# Reading an antibody interface with an EVE domain-containing protein

The antibody Fv studied here covers a patch of an EVE domain-containing protein where largely hydrophobic strands meet loops carrying polar, charged and aromatic side chains. All structures and binding outcomes described below are computed, not measured.

Target sequence: MSSAPRAWAGASTSSKSWAQPDGSTYWDGVRNYQAANNMKKMKKGEKAFLYHSVTEKQIVGVMEVTREYYPDHTDASGRFGMVDVKPLAPVTRFVTLAQIKTESKLEDLALVRQSRLSVLPIAATHWKILCKMAGMKT

Starting design: VH: QVQLVQSGAEVKKPGASVKVSCKAFGYTFTSFLIHWVRQAPGQGLEWVGWIFASNGLTNYAQKFQGRVTMTRDTSISTAYMELSRLRSDDTAVYYCARPGFFGRYLDIWGQGTMVTVSS VL: DIQMTQSPSSVSASVGDRVTIACRASESISNNLNWYQQRPGKAPQLLIYAASNLQSGVPSRFSGSGSGTDFTLTINSLQPEDFATYYCQQGYSLRLTFGGGTKLEIK

Backbone model:
């Protein structure tokens, strides 16, 4: 029996396409040191919610980390890296930021408190609550 | 280039079954849902259901529950929709369509398969 | 399931006209409303996703607006190729639903 991996959330705009021919994609464009440090902690096999930020402001699916932190080829400065992910499952219904904000058990969630943080850890208890809201099994 | 190519038109009698195929090109088949949408002549679009190509999980519209079966063969990147106990009001064009990455907008559509049910 | 009500069912208009099509959801869908164009004998094509975002290759004369339950598609300065049927579709739930369609005909 395997234990659940550490859980994450990653934010992206609704206009960004994650589709690639091989079914995975690199998670590039992180330019915040706190987000980059979180990304460095991600391990292969760990799960992440995909959050569509800005316009949609909702959780749309679950991804799995397929490649651990490495240099971001889109970063000319050489300071930041990325991970690779693949889609694991869509949610049954989207979970909007408004719904998250009405749930008192999620009040400390960084997604609510740090709206510009693109990569953040999700505590196991928060993960369970979000999955229930999304109509998913843990 | 990303595309979905469907099997050819079918003519069936009431009570029969039909199985429509949808072959994917130009993307990783197992990473996306395939939705099935039908359109009776002169009518609107009607969602039939979806299949997740990775694990074969399905979800069907209530009116088709018990008559529709969606499957896939990942070795040939092909999804299937089988509709049983056909009746004349099942006459329609049947489309397969792929949503964007976790999006629920159908940006890639197959060309459609006309299924005619007549006695 | 979420019901989508689209109006009008048909509209006659002339080249150069401005046309507005309405779509209403039975419950809030946030901005998860998509618009499709279907020409006779062809598969539908995505025009607008997430209420207001134009799909690649869609002319700027098309626009979408709305949030919650009420949405509109607007076509400014109609062109001959715009005479088609238009559908809205909610994507908030994985169980997709479509509006009844609006047939846009040349006057």
């Amino acid at each position: 029996m395997s234990s659940a991996p550490r859980a994450w959330a990653g934010a992206s705009t609704s206009s960004k396409s994650w589709a690639q021919p091989d079914g995975s994609t690199y998670w590039d464009g992180v330019r915040n040191y706190q987000a980059a440090n979180n990304m460095k902690k991600m391990k292969k096999g760990e799960k992440a919610f995909l959050y569509h930020s800005v316009t949609e402001k909702q959780i749309v699916g679950v991804m799995e980390v397929t490649r651990e932190y490495y240099p971001d080829h889109t970063d000319a400065s050489g300071r930041f890296g990325m991970v690779d992910v693949k889609p694991l499952a869509p949610v049954t219904r989207f979970v909007t930021l408004a719904q998250i904000k009405t749930e008192s058990k999620l009040e400390d969630l960084a997604l609510v408190r740090q709206s510009r943080l693109s990569v953040l850890p999700i505590a196991a208890t928060h993960w369970k609550i979000l999955c229930k809201m999304a109509g998913m099994k843990t | 280039q990303v595309q979905l190519v469907q099997s050819g038109a079918e003519v069936k009698k009431p009570g029969a079954s039909v199985k429509v195929s949808c072959k994917a090109f130009g993307y990783t088949f197992t990473s996306f849902l395939i939705h099935w949408v039908r359109q009776a002549p002169g009518q609107g679009l009607e969602w039939v259901g979806w299949i997740f190509a990775s694990n074969g999980l399905t979800n069907y519209a209530q009116k088709f529950q018990g008559r529709v079966t969606m499957t896939r063969d990942t070795s040939i990147s092909t999804a299937y929709m089988e509709l049983s106990r056909l009746r004349s009001d099942d006459t329609a064009v049947y489309y397969c369509a792929r949503p964007g990455f976790f999006g629920r907008y159908l940006d890639i559509w197959g060309q459609g398969t006309m299924v005619t049910v007549s006695s | 399931d979420i019901q989508m009500t689209q109006s009008p069912s048909s509209v006659s208009a002339s080249v150069g006209d401005r046309v507005t099509i309405a779509c209403r959801a039975s419950e809030s869908i946030s901005n998860n409303l998509n618009w499709y164009q279907q020409r006779p004998g062809k598969a539908p094509q995505l025009l607008i996703y997430a209420a207001s975002n134009l799909q690649s290759g869609v002319p700027s004369r098309f626009s979408g607006s709305g949030s919650g339950t009420d949405f509109t598609l607007t076509i400014n300065s109609l062109q001959p190729e715009d005479f088609a049927t238009y559908y809205c579709q909610q994507g908030y739930s994985l169980r997709l639903t479509f509006g009844g369609g609006t047939k846009l005909e040349i006057k």

Residues are numbered sequentially along each chain, not by an antibody numbering scheme. Each design makes one mutation in the current lead, initially the starting design, and is compared with it.

## The light-chain loops and their heavy-chain neighbors

The first design carries light-chain Ser93→Asn in CDR-L3, where the serine rests against target Arg93. It underperforms badly in silico, and the serine stays. No reliable pose emerges, but both flanking residues form backbone hydrogen bonds with the target, so a larger side chain may disturb a closely fitted stretch.

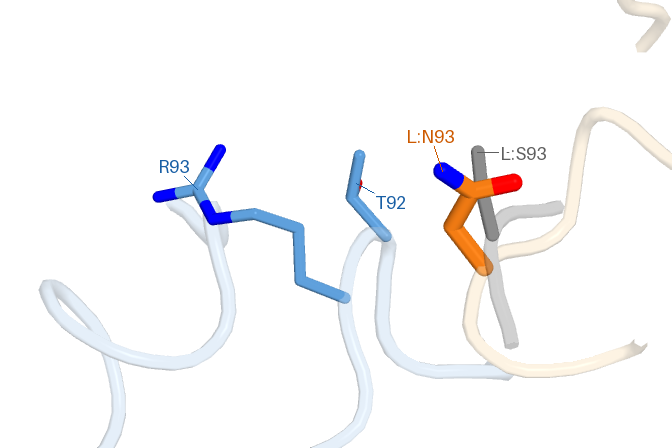
Light-chain Ser93→Asn is shown with the old side chain in gray, the new one in orange, and target Thr92 and Arg93 in blue. Here and below, any dashes link polar atoms that lie close in one sampled model; only those that persist from model to model count as bonds in the text.

Heavy-chain Arg104→Ile replaces a CDR-H3 residue that hydrogen-bonds to the backbone of target Val91 and lies against target Phe94. The calculation strongly disfavors it. The variant cannot be placed with confidence, though isoleucine's lack of both reach and side-chain hydrogen-bond donors is a likely cause.

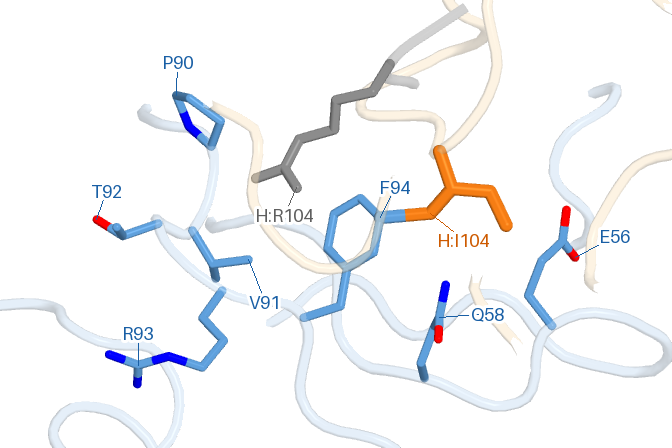
Heavy-chain Arg104→Ile is shown with target Val91, Phe94 and nearby residues.

Light-chain Tyr49→Ile alters a framework residue with no consistent target contact. This design underperforms in silico and is set aside. Its pose is uncertain, and direct contacts do not explain the result; the tyrosine may help support neighboring loops.

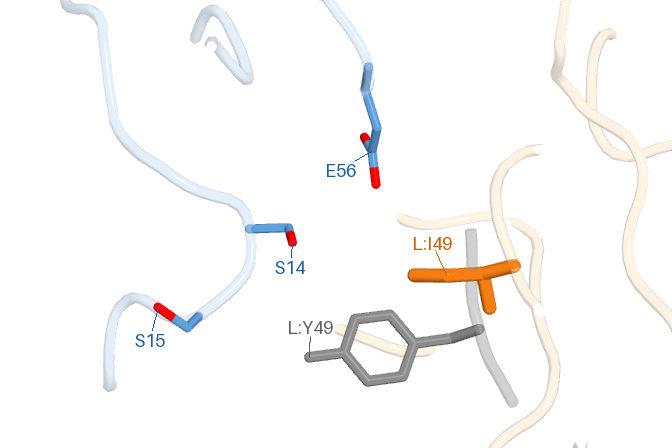
Light-chain Tyr49→Ile appears with target Ser14, Ser15 and Glu56.

## CDR-H1 and CDR-L1

Heavy-chain Thr28→Ser removes a methyl group from a residue that hydrogen-bonds to the backbone of target Pro21 and Asp22 and touches Asp22 and Gly23. The calculation rates the two designs about equally, so threonine remains. Serine only grazes target Trp18, Gln20 and Gly23, suggesting that the original hydrogen bonds contribute little.

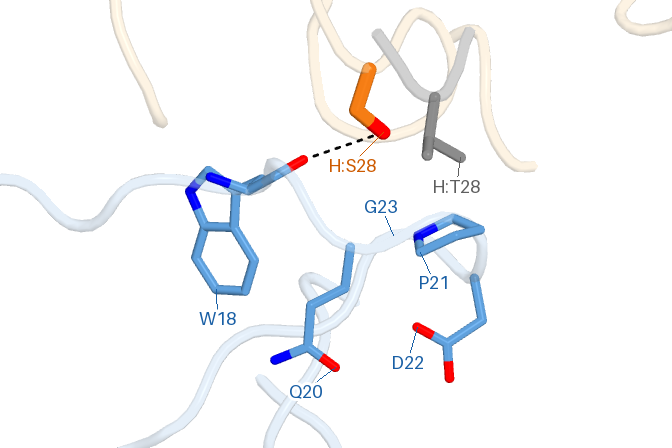
Heavy-chain Thr28→Ser is shown beside target Trp18, Gln20, Pro21, Asp22 and Gly23.

Light-chain Asn31→Ser shortens a side chain that just brushes target Thr55 and Glu56. Performance in silico is essentially unchanged, and the mutation is not carried forward. Serine makes no lasting contact, but there was probably little to lose.

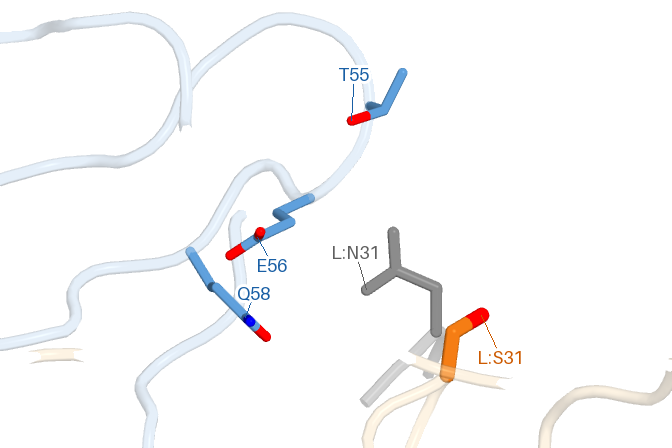
Light-chain Asn31→Ser appears with target Thr55, Glu56 and Gln58.

Next door, light-chain Asn32→His replaces an amide that hydrogen-bonds to target Gln58 and sits against target Phe94. The design is heavily disfavored by the calculation. With no dependable pose, the reason is tentative: histidine can form hydrogen bonds, but its bulkier ring may not reproduce asparagine's geometry.

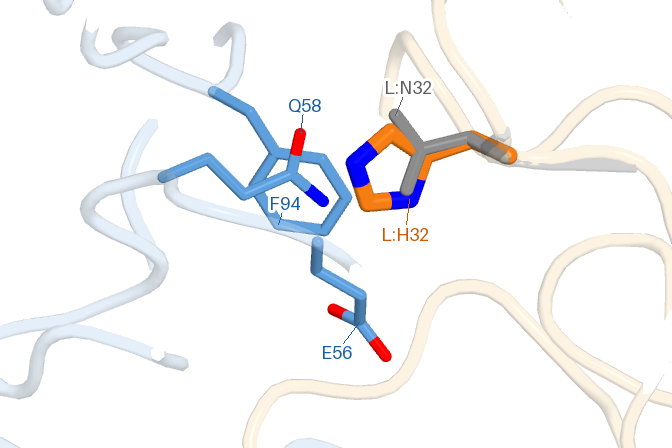
Light-chain Asn32→His is overlaid on the earlier design's pose, with target Glu56, Gln58 and Phe94.

## CDR-H3 and the hydrophobic strands

Heavy-chain Phe102→Ile changes a ring that nestles against target Leu50, Val60, Gly61, Pro87, Ala89 and Pro90. It underperforms by a wide margin in silico, leaving the starting design as the current lead. The bound arrangement is unresolved. Hydrophobicity alone seems insufficient, perhaps because a branched side chain cannot lie on these strands as a flat ring does.

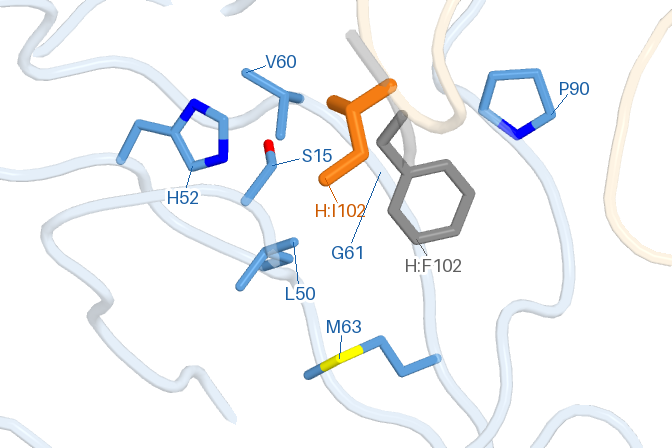
Heavy-chain Phe102→Ile is shown among target residues including Leu50, Val60, Gly61 and Pro90.

Heavy-chain Phe101→Val changes the adjacent ring, which contacts target Trp18, Leu50 and Pro87. This design outperforms the start in silico and becomes the current lead. Valine keeps the contacts with Trp18 and Pro87 while giving up Leu50. The smaller side chain may let the loop settle more comfortably, and heavy-chain Phe102 now reaches target Trp18 too.

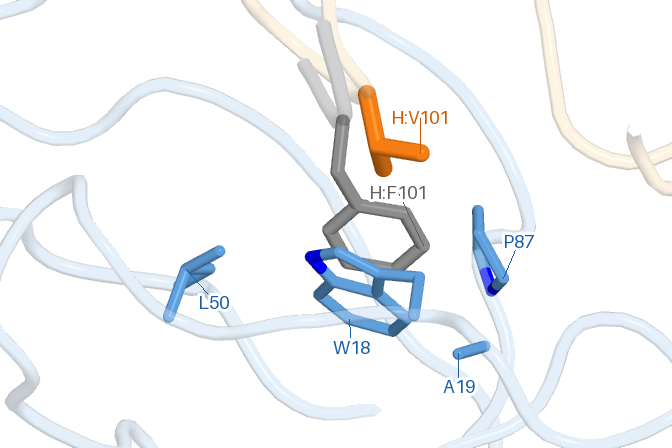
Heavy-chain Phe101→Val appears with target Trp18, Ala19, Leu50 and Pro87.

With that valine in place, heavy-chain Phe102→Trp enlarges the ring touching target Trp18, Leu50, Val60, Gly61, Pro87, Ala89 and Pro90. The calculation disfavors it, so phenylalanine stays. Tryptophan retains all these partners except Ala89. Meanwhile heavy-chain Phe52 picks up target Pro87 and heavy-chain Thr28 loses target Gly23, suggesting that the extra bulk shifts how the heavy chain sits.

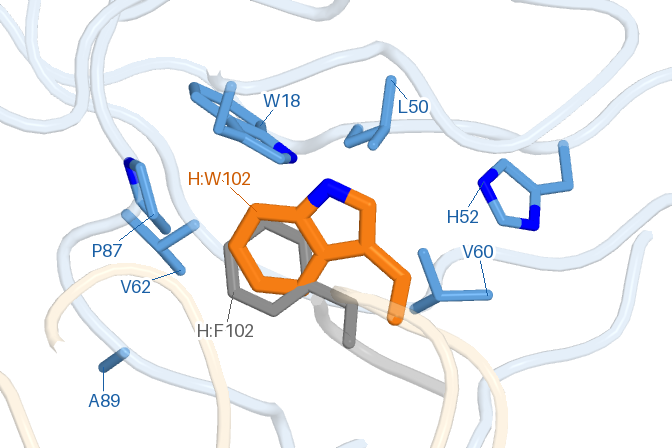
Heavy-chain Phe102→Trp is shown with target residues including Trp18, Leu50, Val60, Pro87 and Ala89.

## Around target Pro90 and Phe94

Light-chain Asn32→Leu puts a nonpolar group of similar size in place of the amide that bonds to target Gln58 and touches target Phe94. In silico, it greatly underperforms the current lead. Leucine loses both partners and leans on target Glu56. Heavy-chain Ser31 and Phe52 gain contacts with target Gly23 and Ala89, respectively, but heavy-chain Phe102 loses target Trp18 and Leu50, and light-chain Tyr92 loses target Arg93. Together with the histidine result, this suggests that asparagine's precise polar fit helps position the wider interface.

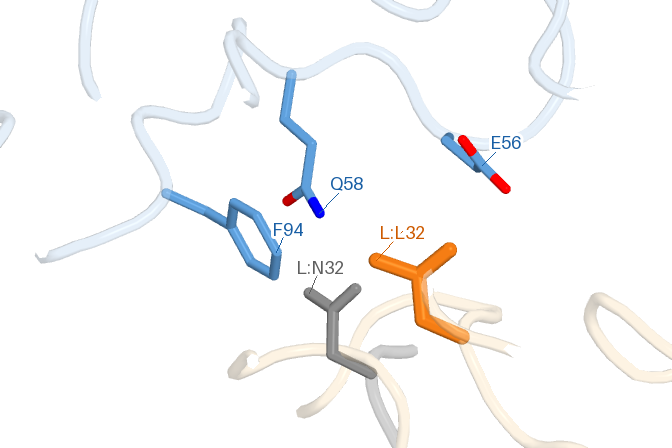
Light-chain Asn32→Leu appears with target Glu56, Gln58 and Phe94.

Heavy-chain Leu33→Lys introduces a charge where leucine rests on target Pro90. The mutation is sharply disfavored by the calculation and is dropped. No trustworthy pose is available, but burying a charge against a nonpolar proline ring would plausibly be costly.

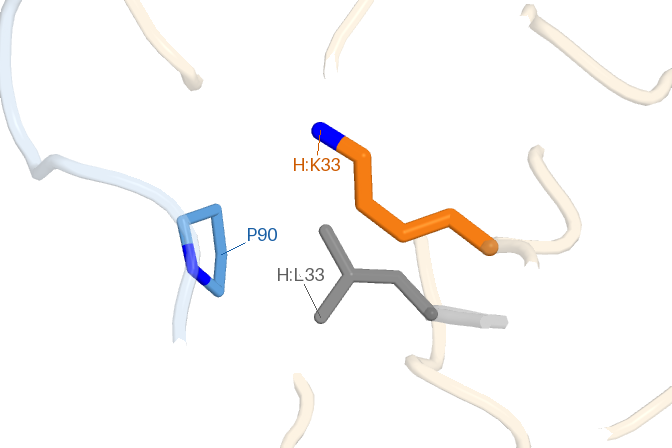
Heavy-chain Leu33→Lys is shown beside target Pro90.

Light-chain Tyr92→Trp replaces a residue that lies against target Arg93 and Phe94 and hydrogen-bonds to target Gln99 and the Phe94 backbone. It underperforms in silico, and tyrosine is retained. Tryptophan touches target Phe94 and Thr96 but makes none of those hydrogen bonds. Light-chain Leu94 also loses its packing and backbone hydrogen bond with target Thr92, so the larger ring may pry CDR-L3 away from the target loop.

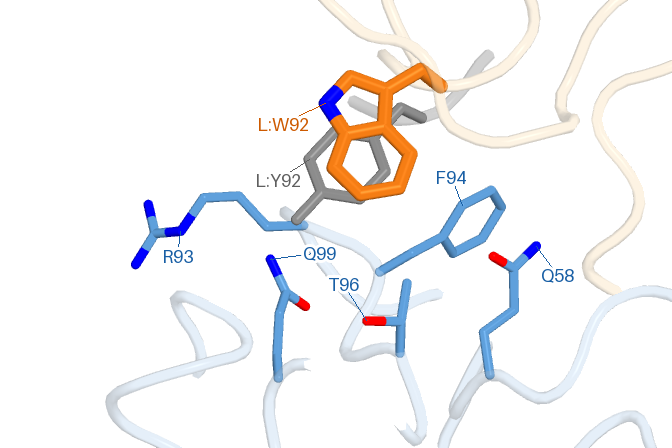
Light-chain Tyr92→Trp appears with target Gln58, Arg93, Phe94, Thr96 and Gln99.

## Along CDR-H3 and CDR-L3

Heavy-chain Gly103→Arg adds a long, charged side chain at a position without a stable target contact. The calculation favors this design, which becomes the current lead and retains heavy-chain Val101. Arginine lies against target His52, hydrogen-bonds to it and forms a salt bridge with target Glu56, while heavy-chain Phe52 gains contact with target Pro87. The benefit probably comes from reaching complementary polar partners beside the hydrophobic patch.

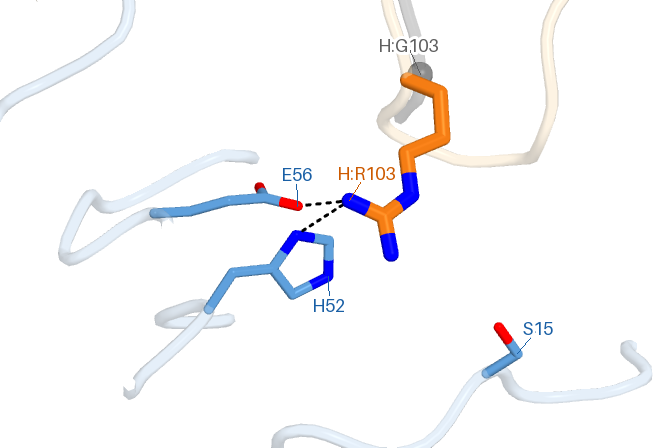
Heavy-chain Gly103→Arg is shown with target Ser15, His52 and Glu56.

Heavy-chain Phe102→Gly removes a side chain that now covers target Trp18, Leu50, Val60, Gly61, Val62, Met63 and Pro87. The design underperforms in silico and is not kept. Glycine merely skims target His52, Val60 and Phe94. A new contact between heavy-chain Ser31 and target Pro87 apparently cannot make up for the lost hydrophobic packing.

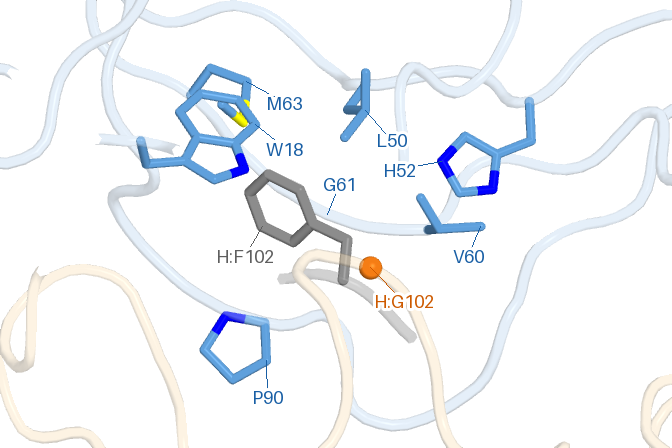
Heavy-chain Phe102→Gly appears among target residues including Trp18, Leu50, His52, Val60 and Met63.

Heavy-chain Phe102→Trp is next applied to the same ring and its contacts, this time beside heavy-chain Arg103. It is strongly disfavored by the calculation. Tryptophan touches the same target residues as phenylalanine. Heavy-chain Arg103 gains a hydrogen bond to the backbone of target Ser14, while heavy-chain Ser31 loses one to target Gly23. These changes do not explain so large a drop, though a strained fit is possible.

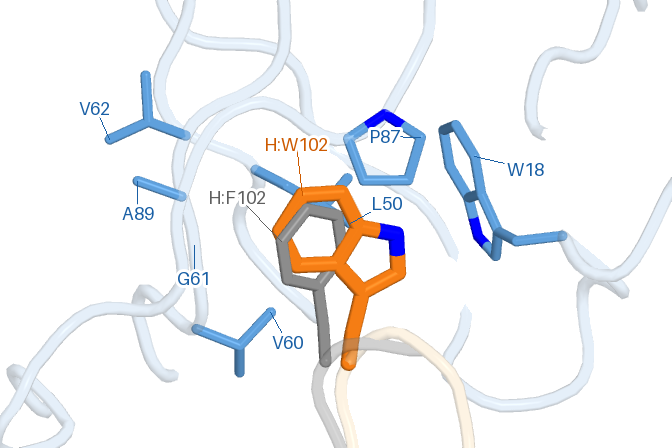
Heavy-chain Phe102→Trp is shown with target residues including Trp18, Leu50, Val60, Val62 and Pro87.

Light-chain Leu94→Phe alters a residue that contacts target Pro90 and Thr92 and pairs with Thr92 through a backbone hydrogen bond. The design outperforms the current lead in silico and takes its place. Phenylalanine preserves these interactions and also reaches target Val91. Its broader face likely covers more of the target without upsetting the backbone pairing.

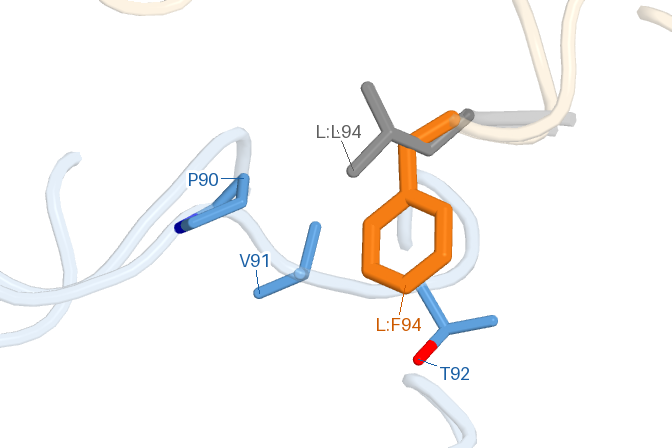
Light-chain Leu94→Phe appears with target Pro90, Val91 and Thr92.

On this background, heavy-chain Phe102→Trp again replaces the ring spanning target Trp18, Leu50, Val60 through Met63, and Pro87. The calculation disfavors it. Tryptophan trades target Val62 and Met63 for Ala89 and Pro90. Heavy-chain Asn55 gains a hydrogen bond to the backbone of target Leu88, and heavy-chain Leu57 and Val101 reach target Ala89 and Ser15, respectively. However, heavy-chain Thr28 loses its hold on target Ala19, and heavy-chain Ser31 its hydrogen bond to target Gly23. The larger ring seems to displace the heavy chain more than it improves the fit.

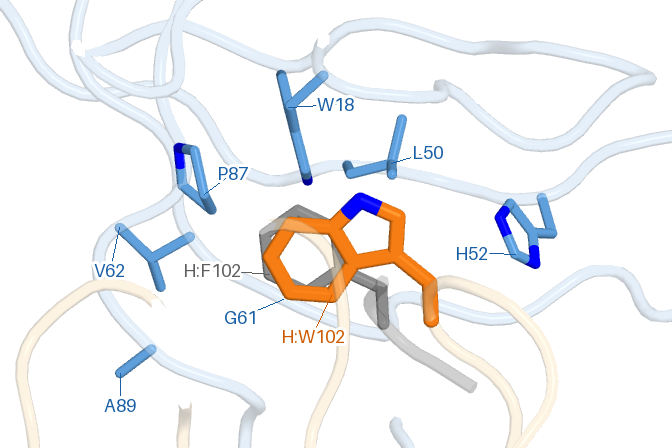
Heavy-chain Phe102→Trp is shown among target residues including Trp18, Leu50, Val62, Pro87 and Ala89.

## The whole interface

The best design overall combines heavy-chain Phe101→Val and Gly103→Arg with light-chain Leu94→Phe. It far outperforms the starting design in silico, and its interface is predicted with confidence.

Final design: VH: QVQLVQSGAEVKKPGASVKVSCKAFGYTFTSFLIHWVRQAPGQGLEWVGWIFASNGLTNYAQKFQGRVTMTRDTSISTAYMELSRLRSDDTAVYYCARPGVFRRYLDIWGQGTMVTVSS VL: DIQMTQSPSSVSASVGDRVTIACRASESISNNLNWYQQRPGKAPQLLIYAASNLQSGVPSRFSGSGSGTDFTLTINSLQPEDFATYYCQQGYSFRLTFGGGTKLEIK

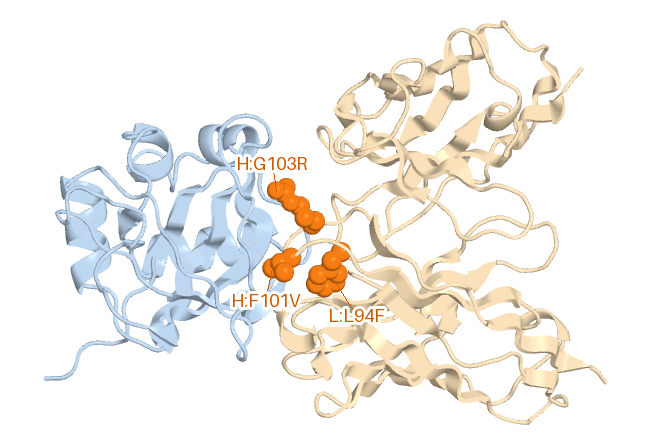
The final complex is shown with the target in pale blue, the binder in pale orange, and side chains that differ from the start as orange spheres.

On the target's hydrophobic strands, the predictions favor phenylalanine at heavy-chain 102 over isoleucine, glycine or tryptophan, with a compact valine beside it at 101. They also favor arginines at heavy-chain 103 and 104, the first reaching target His52 and Glu56 and the second the backbone of target Val91.

In the light chain, the calculation prefers asparagine at 32 for target Gln58, tyrosine at 92 for target Phe94 and Gln99, and phenylalanine at 94 across target Pro90 through Thr92. Heavy-chain 28 and light-chain 31 appear more forgiving, as each accepts serine with little change.

For predicted binding, the things to avoid are extra bulk at light-chain 92 and 93, where CDR-L3 runs along the target backbone, and a positive charge at heavy-chain 33 near target Pro90. Light-chain Tyr49 also seems worth keeping despite its lack of direct contact. Overall, the predictions favor side chains sized to the hydrophobic patch, flanked by well-placed polar groups and intact backbone pairing.